# Antibody side-chain swaps against ferredoxin

This site on ferredoxin offers an antibody few large side chains to grip. Its loops and helices are rich in alanine and other aliphatic residues, with charged groups scattered among them, so a binder has to cover small nonpolar surfaces without stranding polar atoms away from water.

Target sequence: MTKYKVTYDRDGCISAAACVAVNAKWWVLDAADGRANLLNAEKNPETGLFEVIIGEGELAAMKAAAEVCPVLIIHIYNAETGEQVF

Starting antibody Fv: VH: QVHLVQSGSELKKPGASVKVSCKASGYTLTISGLKWVRQAPGQGLEWMGWIFPVNGNPAYAQGFTGRFVFSLDTSVDTAFLEISSLKTEDTGIYYCATWVPIRDPDDPDRFIAVEVWGRGTLVTVSS VL: QSVLTQPPSASGTPGQSVNISCSGSSSSSDRLQAYWYQQLPGTAPKLLIYRSTSRHSGVPDRFSGSKSDTSASLAISGLRSEDEADYYCATIDTSRKRYLFGGGTKLTVL

A model of the two together, with the target as the first chain:
């Protein structure tokens, strides 16, 4: 089934916590600096962005988290085609 | 509903200190990066910096790194701005603002992010 | 550092449209994320637009935001006398964790 790549610029997080409120399955606040962590993500050493692959069943909840963030730091792509879907 | 309730007006002389409070009401889980904004009389908005609730770490804008101190008391959901050695050019309205997640009024099953502002605290510094 | 430039004033008549520009002087022009505020006299600023194009909760659709390389624009269609206010653009520089306001635009509705 279709897979999606989520990218997250953690350095840009302003600790709004809306993503956690909307999608606690994938987002948690870090106790050390108050920024959100994207769970199961790995940092891409070339871009500095955190990335995770999610299934089609997770897309709606992840879009909701990205939509409520007041800063444009969460993006979602079709993992096979690279088409940006958020 | 969610409010940021700021302390009342202050009249001070140069050299004094003032402490402005900004209390969150109706929201206790996520006072996110709370920003402070100054507006001198007849002037525009000026970002002073922000404080992050988890570790209480402030970040100050250039020009606000000396006499201005942000602090946070999470036990009462209140942010504070303290200004020491007040100058007449410190006269102005001081606002606090933060983002909060709320349930969408048009669709309560859904969350949206809103930015909430306090009504401002007038600080007047005159001899 | 970065400066957000707005025209100091703008005007229109009821029913018309007006655009208020906001331009940055930063070298990283494709990273401008604009926020637009309305400030009525004697009141706190009210957020109208966030992330350049998203309307804040409760804001009528006659307010809209757009962005190009180094600039952003607030459009107000169907002007009303109640739109007479000061309008500020702002941006978040996420790499430096800074918030920056423009100088403001005084909108007069004649």
């Amino acid at each position: 089934m279709t897979k999606y790549k989520v990218t997250y610029d953690r350095d840009g997080c302003i600790s709004a916590a809306a993503c956690v409120a909307v999608n606690a399955k994938w987002w948690v606040l870090d106790a050390a600096d108050g920024r959100a962590n994207l769970l199961n993500a790995e940092k891409n050493p070339e871009t500095g962005l955190f990335e995770v692959i999610i299934g089609e069943g997770e897309l709606a909840a992840m879009k909701a988290a990205a939509e409520v963030c007041p800063v444009l730091i969460i993006h979602i792509y079709n993992a096979e085609t690279g088409e940006q879907v958020f | 509903q969610v409010h940021l309730v700021q302390s009342g007006s202050e009249l001070k002389k140069p050299g004094a200190s003032v402490k402005v409070s900004c209390k969150a009401s109706g929201y206790t889980l996520t006072i996110s990066g709370l920003k402070w904004v100054r507006q001198a009389p007849g002037q525009g908005l000026e970002w002073m910096g922000w404080i992050f609730p988890v570790n209480g770490n402030p970040a100050y804008a250039q020009g606000f790194t000396g006499r201005f101190v942000f602090s946070l008391d999470t036990s009462v959901d209140t942010a504070f701005l303290e200004i020491s050695s007040l100058k007449t050019e410190d006269t102005g309205i001081y606002y606090c603002a933060t983002w909060v997640p709320i349930r969408d009024p048009d669709d309560p099953d859904r969350f949206i992010a809103v930015e909430v502002w306090g009504r401002g605290t007038l600080v007047t510094v005159s001899s | 550092q970065s400066v957000l430039t707005q025209p100091p004033s703008a005007s229109g008549t009821p029913g018309q449209s007006v655009n208020i520009s906001c331009s940055g002087s930063s070298s990283s022009s494709d990273r401008l994320q604009a926020y637009w505020y309305q400030q009525l006299p004697g009141t706190a600023p009210k957020l109208l637009i966030y992330r350049s194009t998203s309307r804040h909760s409760g804001v009528p659709d006659r307010f809209s935001g757009s962005k190009s390389d180094t600039s952003a624009s607030l459009a107000i269609s169907g002007l009303r006398s109640e739109d007479e206010a000061d309008y500020y653009c702002a941006t978040i520089d996420t790499s430096r964790k800074r918030y920056l306001f423009g100088g403001g635009t005084k909108l007069t509705v004649l």

Every structure and outcome here comes from computed predictions of the interface, and no affinity has been measured. Residues are numbered sequentially along each chain, without an antibody numbering scheme. Each mutant is built on and compared with the incumbent, the best design so far.

## Light-chain Y50->D

An aspartate replaces a framework tyrosine. The starting design has no reliable placement on the target, so the tyrosine's partners are unknown. The modelled interface deteriorates, and the swap is dropped. The mutant cannot be placed either, leaving no contacts to explain the cost of trading a ring for a short acid.

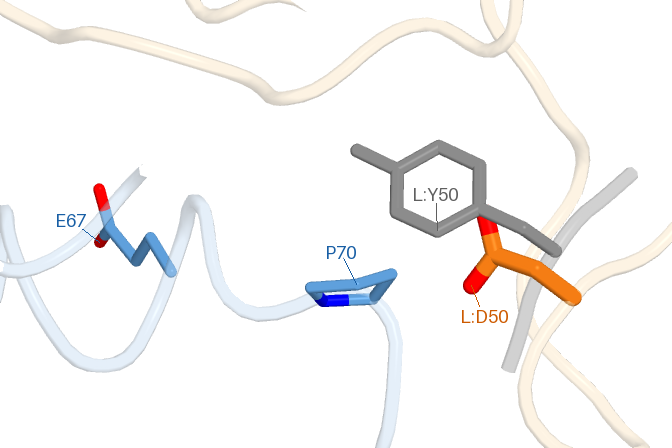
Light-chain Y50->D near target E67 and P70, with the old side chain gray, the new one orange and target residues blue. Throughout, dashed lines are the polar contacts of just the one model drawn; only those that persist from model to model count as bonds in the text.

## Heavy-chain F52->P/P101->K

CDR-H2 exchanges an aromatic ring for proline, while CDR-H3 exchanges a proline for a flexible cation. Neither original residue has assignable contacts. With both swaps, the modelled interface deteriorates and the starting design stays. The pose remains uncertain. Either change could alter loop shape, but their effects cannot be separated.

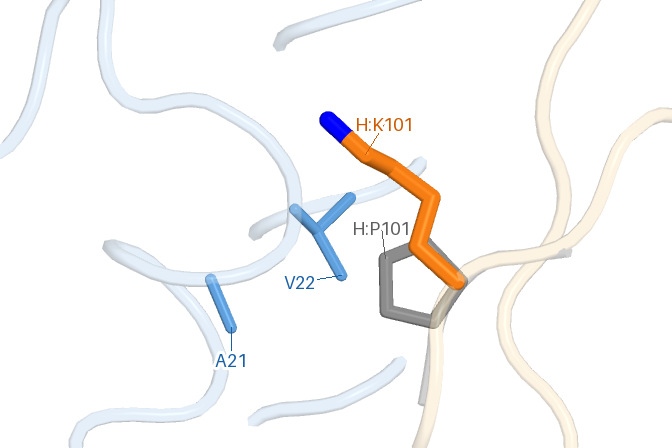
Heavy-chain P101->K near target A21 and V22, with the old binder laid onto the new pose.

## Heavy-chain V54->L

This swap lengthens an aliphatic side chain in CDR-H2, where the valine's partners are undetermined. The modelled interface is essentially unchanged, so valine remains. One extra carbon brings no dependable pose.

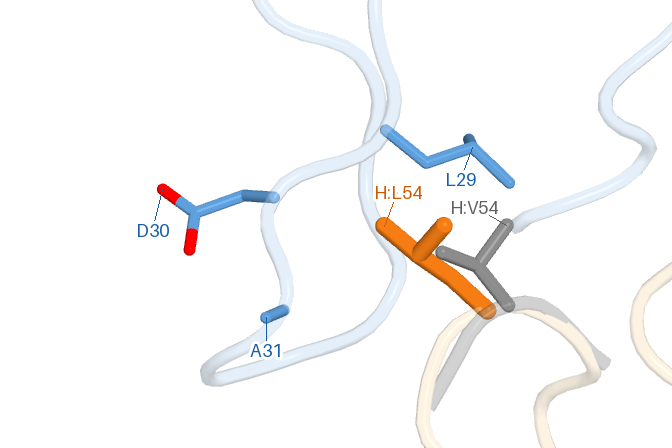
Heavy-chain V54->L beside target L29, D30 and A31, with the old binder superimposed on the new pose.

## Light-chain R51->T

In CDR-L2, a small neutral threonine replaces a long, positive arginine whose contacts are unresolved. The modelled interface deteriorates, and arginine is retained. With neither structure trustworthy, lost reach cannot be told apart from lost charge.

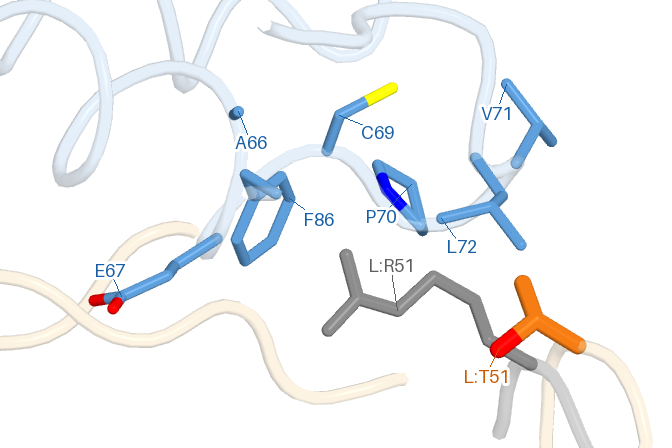
Light-chain R51->T with target A66, E67, C69, P70, V71, L72 and F86.

## Light-chain I92->Y

A CDR-L3 isoleucine, also without known partners, becomes tyrosine. The modelled interface improves greatly, and this mutant becomes the incumbent. The antibody now takes a definite pose, with the tyrosine against target I14 and V71. A broad ring probably covers these aliphatic side chains better than the shorter, branched isoleucine can.

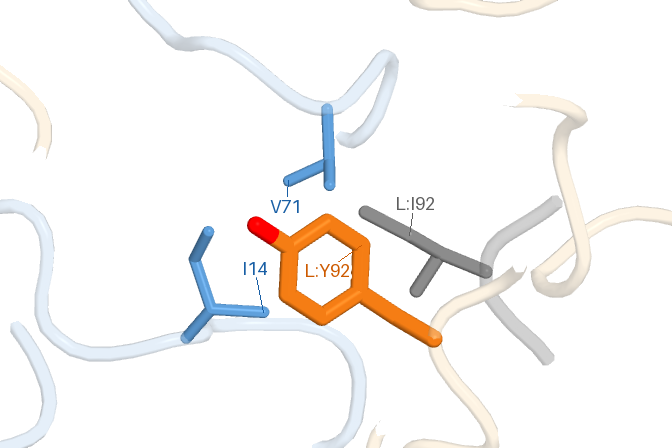
Light-chain I92->Y beside target I14 and V71.

## Heavy-chain I112->S

Serine replaces a CDR-H3 isoleucine that only grazes target V68. The modelled interface deteriorates sharply, and the swap is discarded. The pose becomes uncertain again, which so faint a contact hardly explains. The isoleucine may instead support the shape of its own loop.

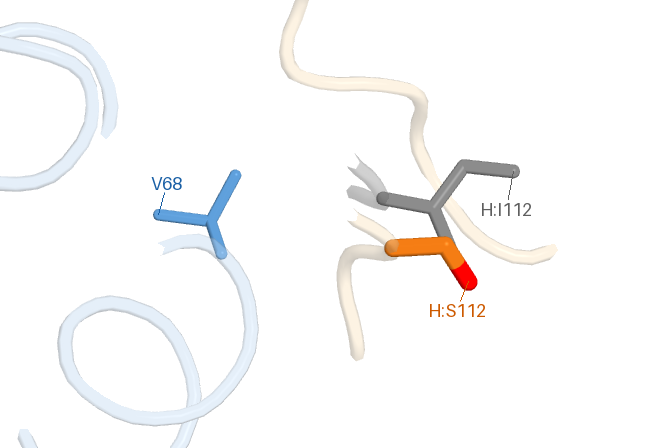
Heavy-chain I112->S near target V68.

## Heavy-chain F111->D

The neighbouring CDR-H3 phenylalanine, which rests on target V22 and V68, becomes aspartate. A large deterioration of the modelled interface follows, so phenylalanine stays. No reliable pose survives. The likely reason is that valines suit a nonpolar ring but offer a carboxylate nothing in return for shedding water.

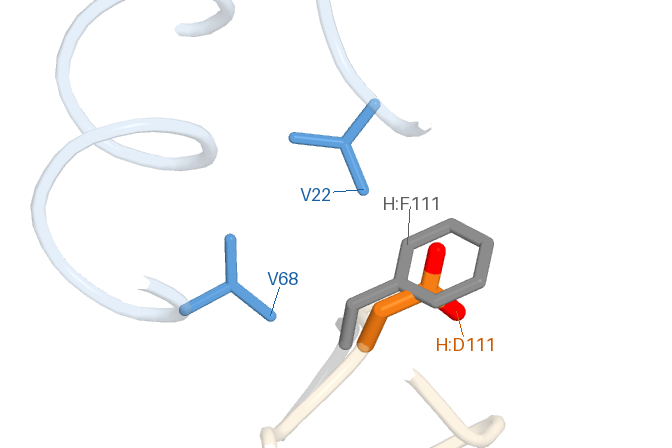
Heavy-chain F111->D with target V22 and V68.

## Heavy-chain G33->A

This swap adds a methyl group to a CDR-H1 glycine whose backbone hydrogen-bonds to the backbone of target S15. The modelled interface improves, and alanine is carried forward.

The hydrogen bond persists, and alanine also packs against S15. Heavy-chain W50, V54 and P101 gain contact with target I14, A31 and A21 respectively, while light-chain Y92 loses target V71. The methyl may fill a small gap and restrain the backbone, letting the antibody sit a little differently.

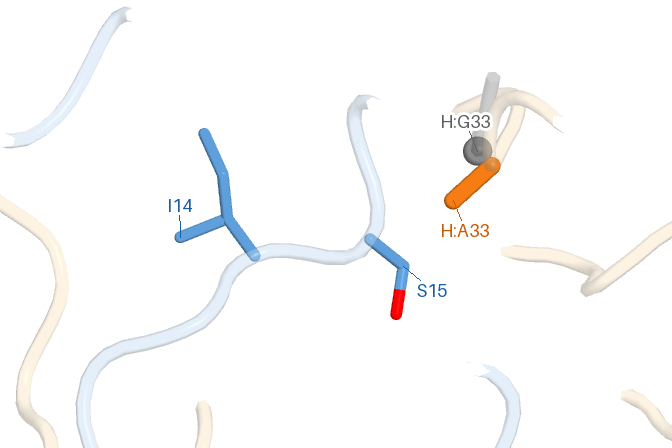
Heavy-chain G33->A beside target I14 and S15.

## Light-chain Y92->R

Arginine replaces the CDR-L3 tyrosine, which at this stage lies against target I14 and hydrogen-bonds to target R35. The modelled interface deteriorates severely, and the incumbent stands. The mutant has no settled pose. Plausibly, it both loses the ring over I14 and brings a repelling positive charge toward R35.

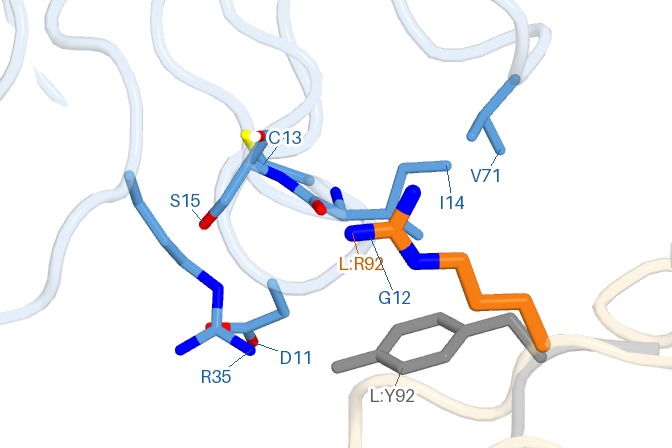
Light-chain Y92->R laid onto the earlier pose, with target D11, G12, C13, I14, S15, R35 and V71.

## Light-chain Y92->N/Y99->L

Two CDR-L3 tyrosines change together: Y92, which contacts target I14 and R35, and Y99, which just brushes I14. Here the modelled interface deteriorates, and both tyrosines are kept.

Asparagine still touches I14 but lacks the hydrogen bond to R35, and leucine makes no lasting target contact. Reduced aromatic cover around I14 is a possible cause, though neither swap can be blamed alone.

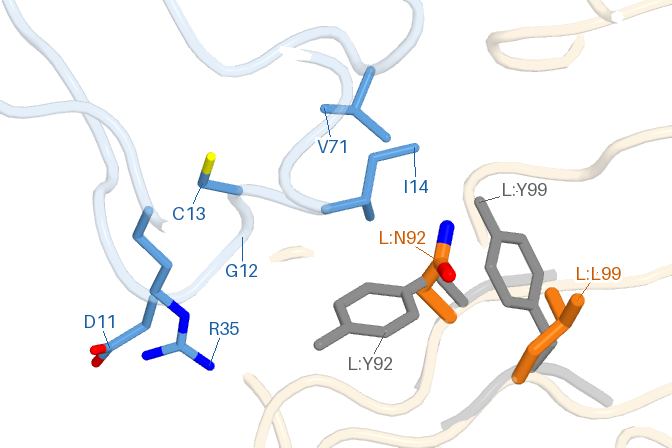
Light-chain Y92->N/Y99->L with target D11, G12, C13, I14, R35 and V71.

## Heavy-chain I31->G / light-chain T94->V

Glycine replaces a CDR-H1 isoleucine lying against target A17 and L29, and valine replaces a CDR-L3 threonine touching target G12. The modelled interface improves, and both swaps enter the incumbent.

Glycine only skims target S15, A17 and L29, while valine meets target D11. Heavy-chain S32 gains packing against target A16, and light-chain D30 gains a hydrogen bond to target H75. Heavy-chain A33 and P101 lose their packing with target S15 and A18 respectively. Removing bulk may let CDR-H1 settle against the target loop, but the valine could equally contribute.

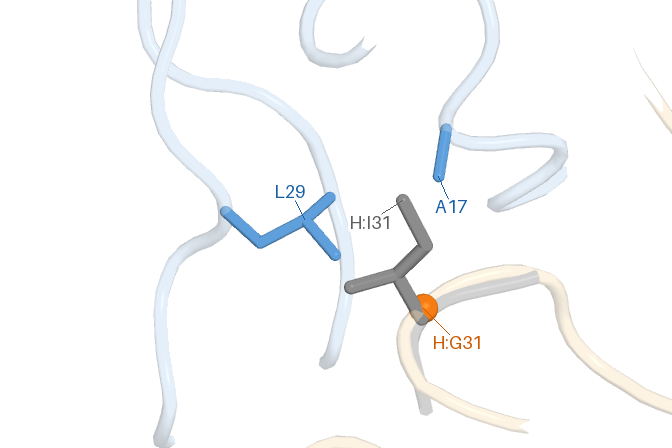
Heavy-chain I31->G near target A17 and L29.

## Heavy-chain P101->A

Alanine replaces the CDR-H3 proline that sits against target A21. The modelled interface holds about level, and proline stays. Alanine touches target A18 instead, so one small nonpolar contact seems to substitute for another, with no evident need for the proline ring.

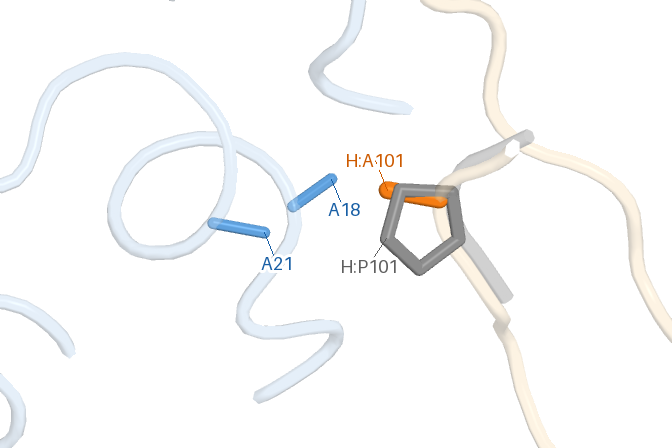
Heavy-chain P101->A with target A18 and A21.

## Heavy-chain W99->Y / light-chain Y35->W

The CDR-H3 tryptophan, which contacts target I14, A16 and P70, becomes tyrosine. The CDR-L1 tyrosine, which hydrogen-bonds to the backbone of target P70, becomes tryptophan. This exchange improves the modelled interface, and both swaps are adopted.

Heavy-chain Y99 keeps the same partners with a smaller ring. Light-chain W35 gives up the hydrogen bond and lies against target I14 and V71, and the bond from light-chain D30 to target H75 also disappears. Better nonpolar coverage may outweigh these polar losses, although the gain can be assigned only to the pair.

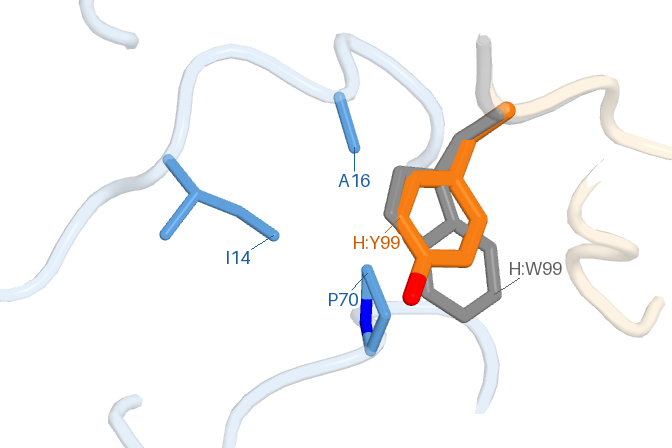
Heavy-chain W99->Y beside target I14, A16 and P70.

## Heavy-chain P101->K/F111->N

In CDR-H3, lysine replaces the proline on target A21, and asparagine replaces the phenylalanine on target V22. The modelled interface deteriorates steeply, and neither swap is kept. The antibody can no longer be placed with confidence. Polar groups probably suit this nonpolar stretch of helix poorly, in line with the aspartate at heavy-chain 111, but the lysine is never tested alone.

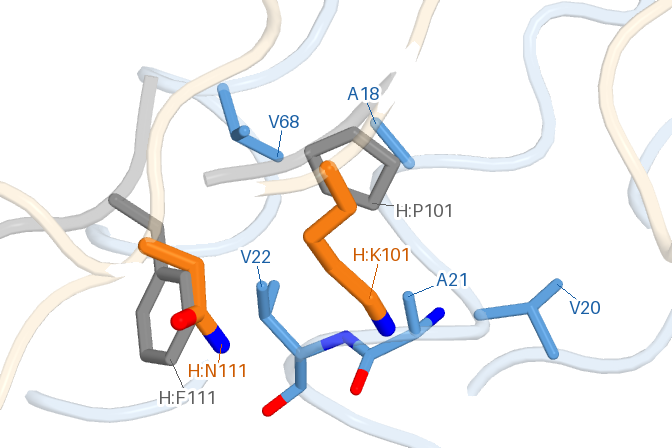
Heavy-chain P101->K/F111->N laid onto the earlier pose, with target A18, V20, A21, V22 and V68.

## Heavy-chain W50->L

Leucine replaces a CDR-H2 tryptophan that presses against target I14. The result is a large deterioration of the modelled interface, and tryptophan remains.

Leucine finds no consistent target partner. Heavy-chain F52 picks up target G34, while heavy-chain N55 loses its hydrogen bond to the backbone of target A32. Being nonpolar is apparently insufficient here: the indole's size may be needed to reach I14 and position the loop.

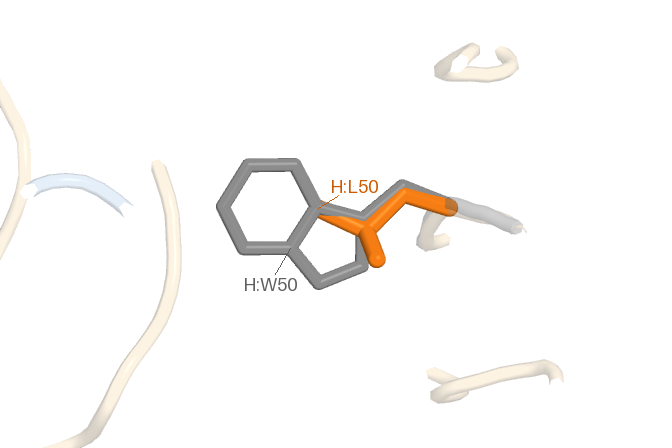
Heavy-chain W50->L, with the old binder laid onto the new pose.

## Heavy-chain I31->G/G33->A/W99->Y with light-chain Y35->W/I92->Y/T94->V

These swaps make up the best design overall. Its modelled interface is greatly improved over the start, and its pose is predicted with confidence.

Final sequence: VH: QVHLVQSGSELKKPGASVKVSCKASGYTLTGSALKWVRQAPGQGLEWMGWIFPVNGNPAYAQGFTGRFVFSLDTSVDTAFLEISSLKTEDTGIYYCATYVPIRDPDDPDRFIAVEVWGRGTLVTVSS VL: QSVLTQPPSASGTPGQSVNISCSGSSSSSDRLQAWWYQQLPGTAPKLLIYRSTSRHSGVPDRFSGSKSDTSASLAISGLRSEDEADYYCATYDVSRKRYLFGGGTKLTVL

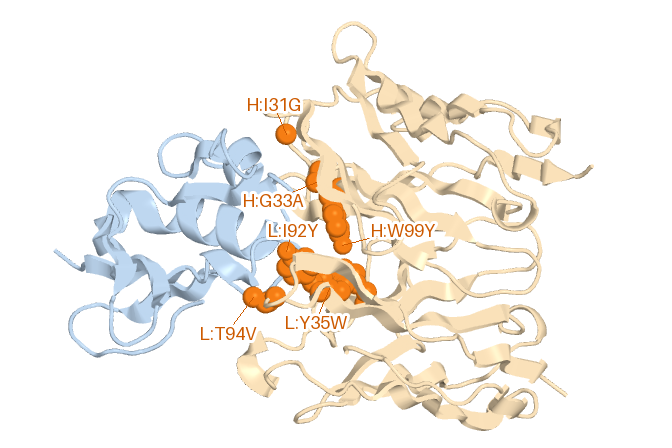
The whole final complex, with the target pale blue, the binder pale orange and side chains that differ from the start as orange spheres.

The predictions favor aromatic cover around target I14 and the nearby P70 and V71. Heavy-chain W50 and Y99 and light-chain W35, Y92 and Y99 all meet I14, with the clearest individual evidence for heavy-chain W50 and light-chain Y92. Toward the target helices, they favor nonpolar CDR-H3 residues: phenylalanine at heavy-chain 111, isoleucine at 112, and a compact proline or alanine at 101. Beside target S15 and A16, small CDR-H1 residues fit, with alanine preferred to glycine at heavy-chain 33.

Polar contacts complete the modelled site. Heavy-chain S32, A33 and N55 and light-chain Q33 and R51 hydrogen-bond to target backbone, and heavy-chain R110 forms a salt bridge with target E67, although most of these positions are untested. Light-chain R51 and Y50, which both end up against target P70, are preferred to the shorter replacements tried.

The predictions disfavor replacing the rings around target I14 with nonaromatic side chains, placing arginine at light-chain 92 near target R35, and making heavy-chain 111 or 112 polar.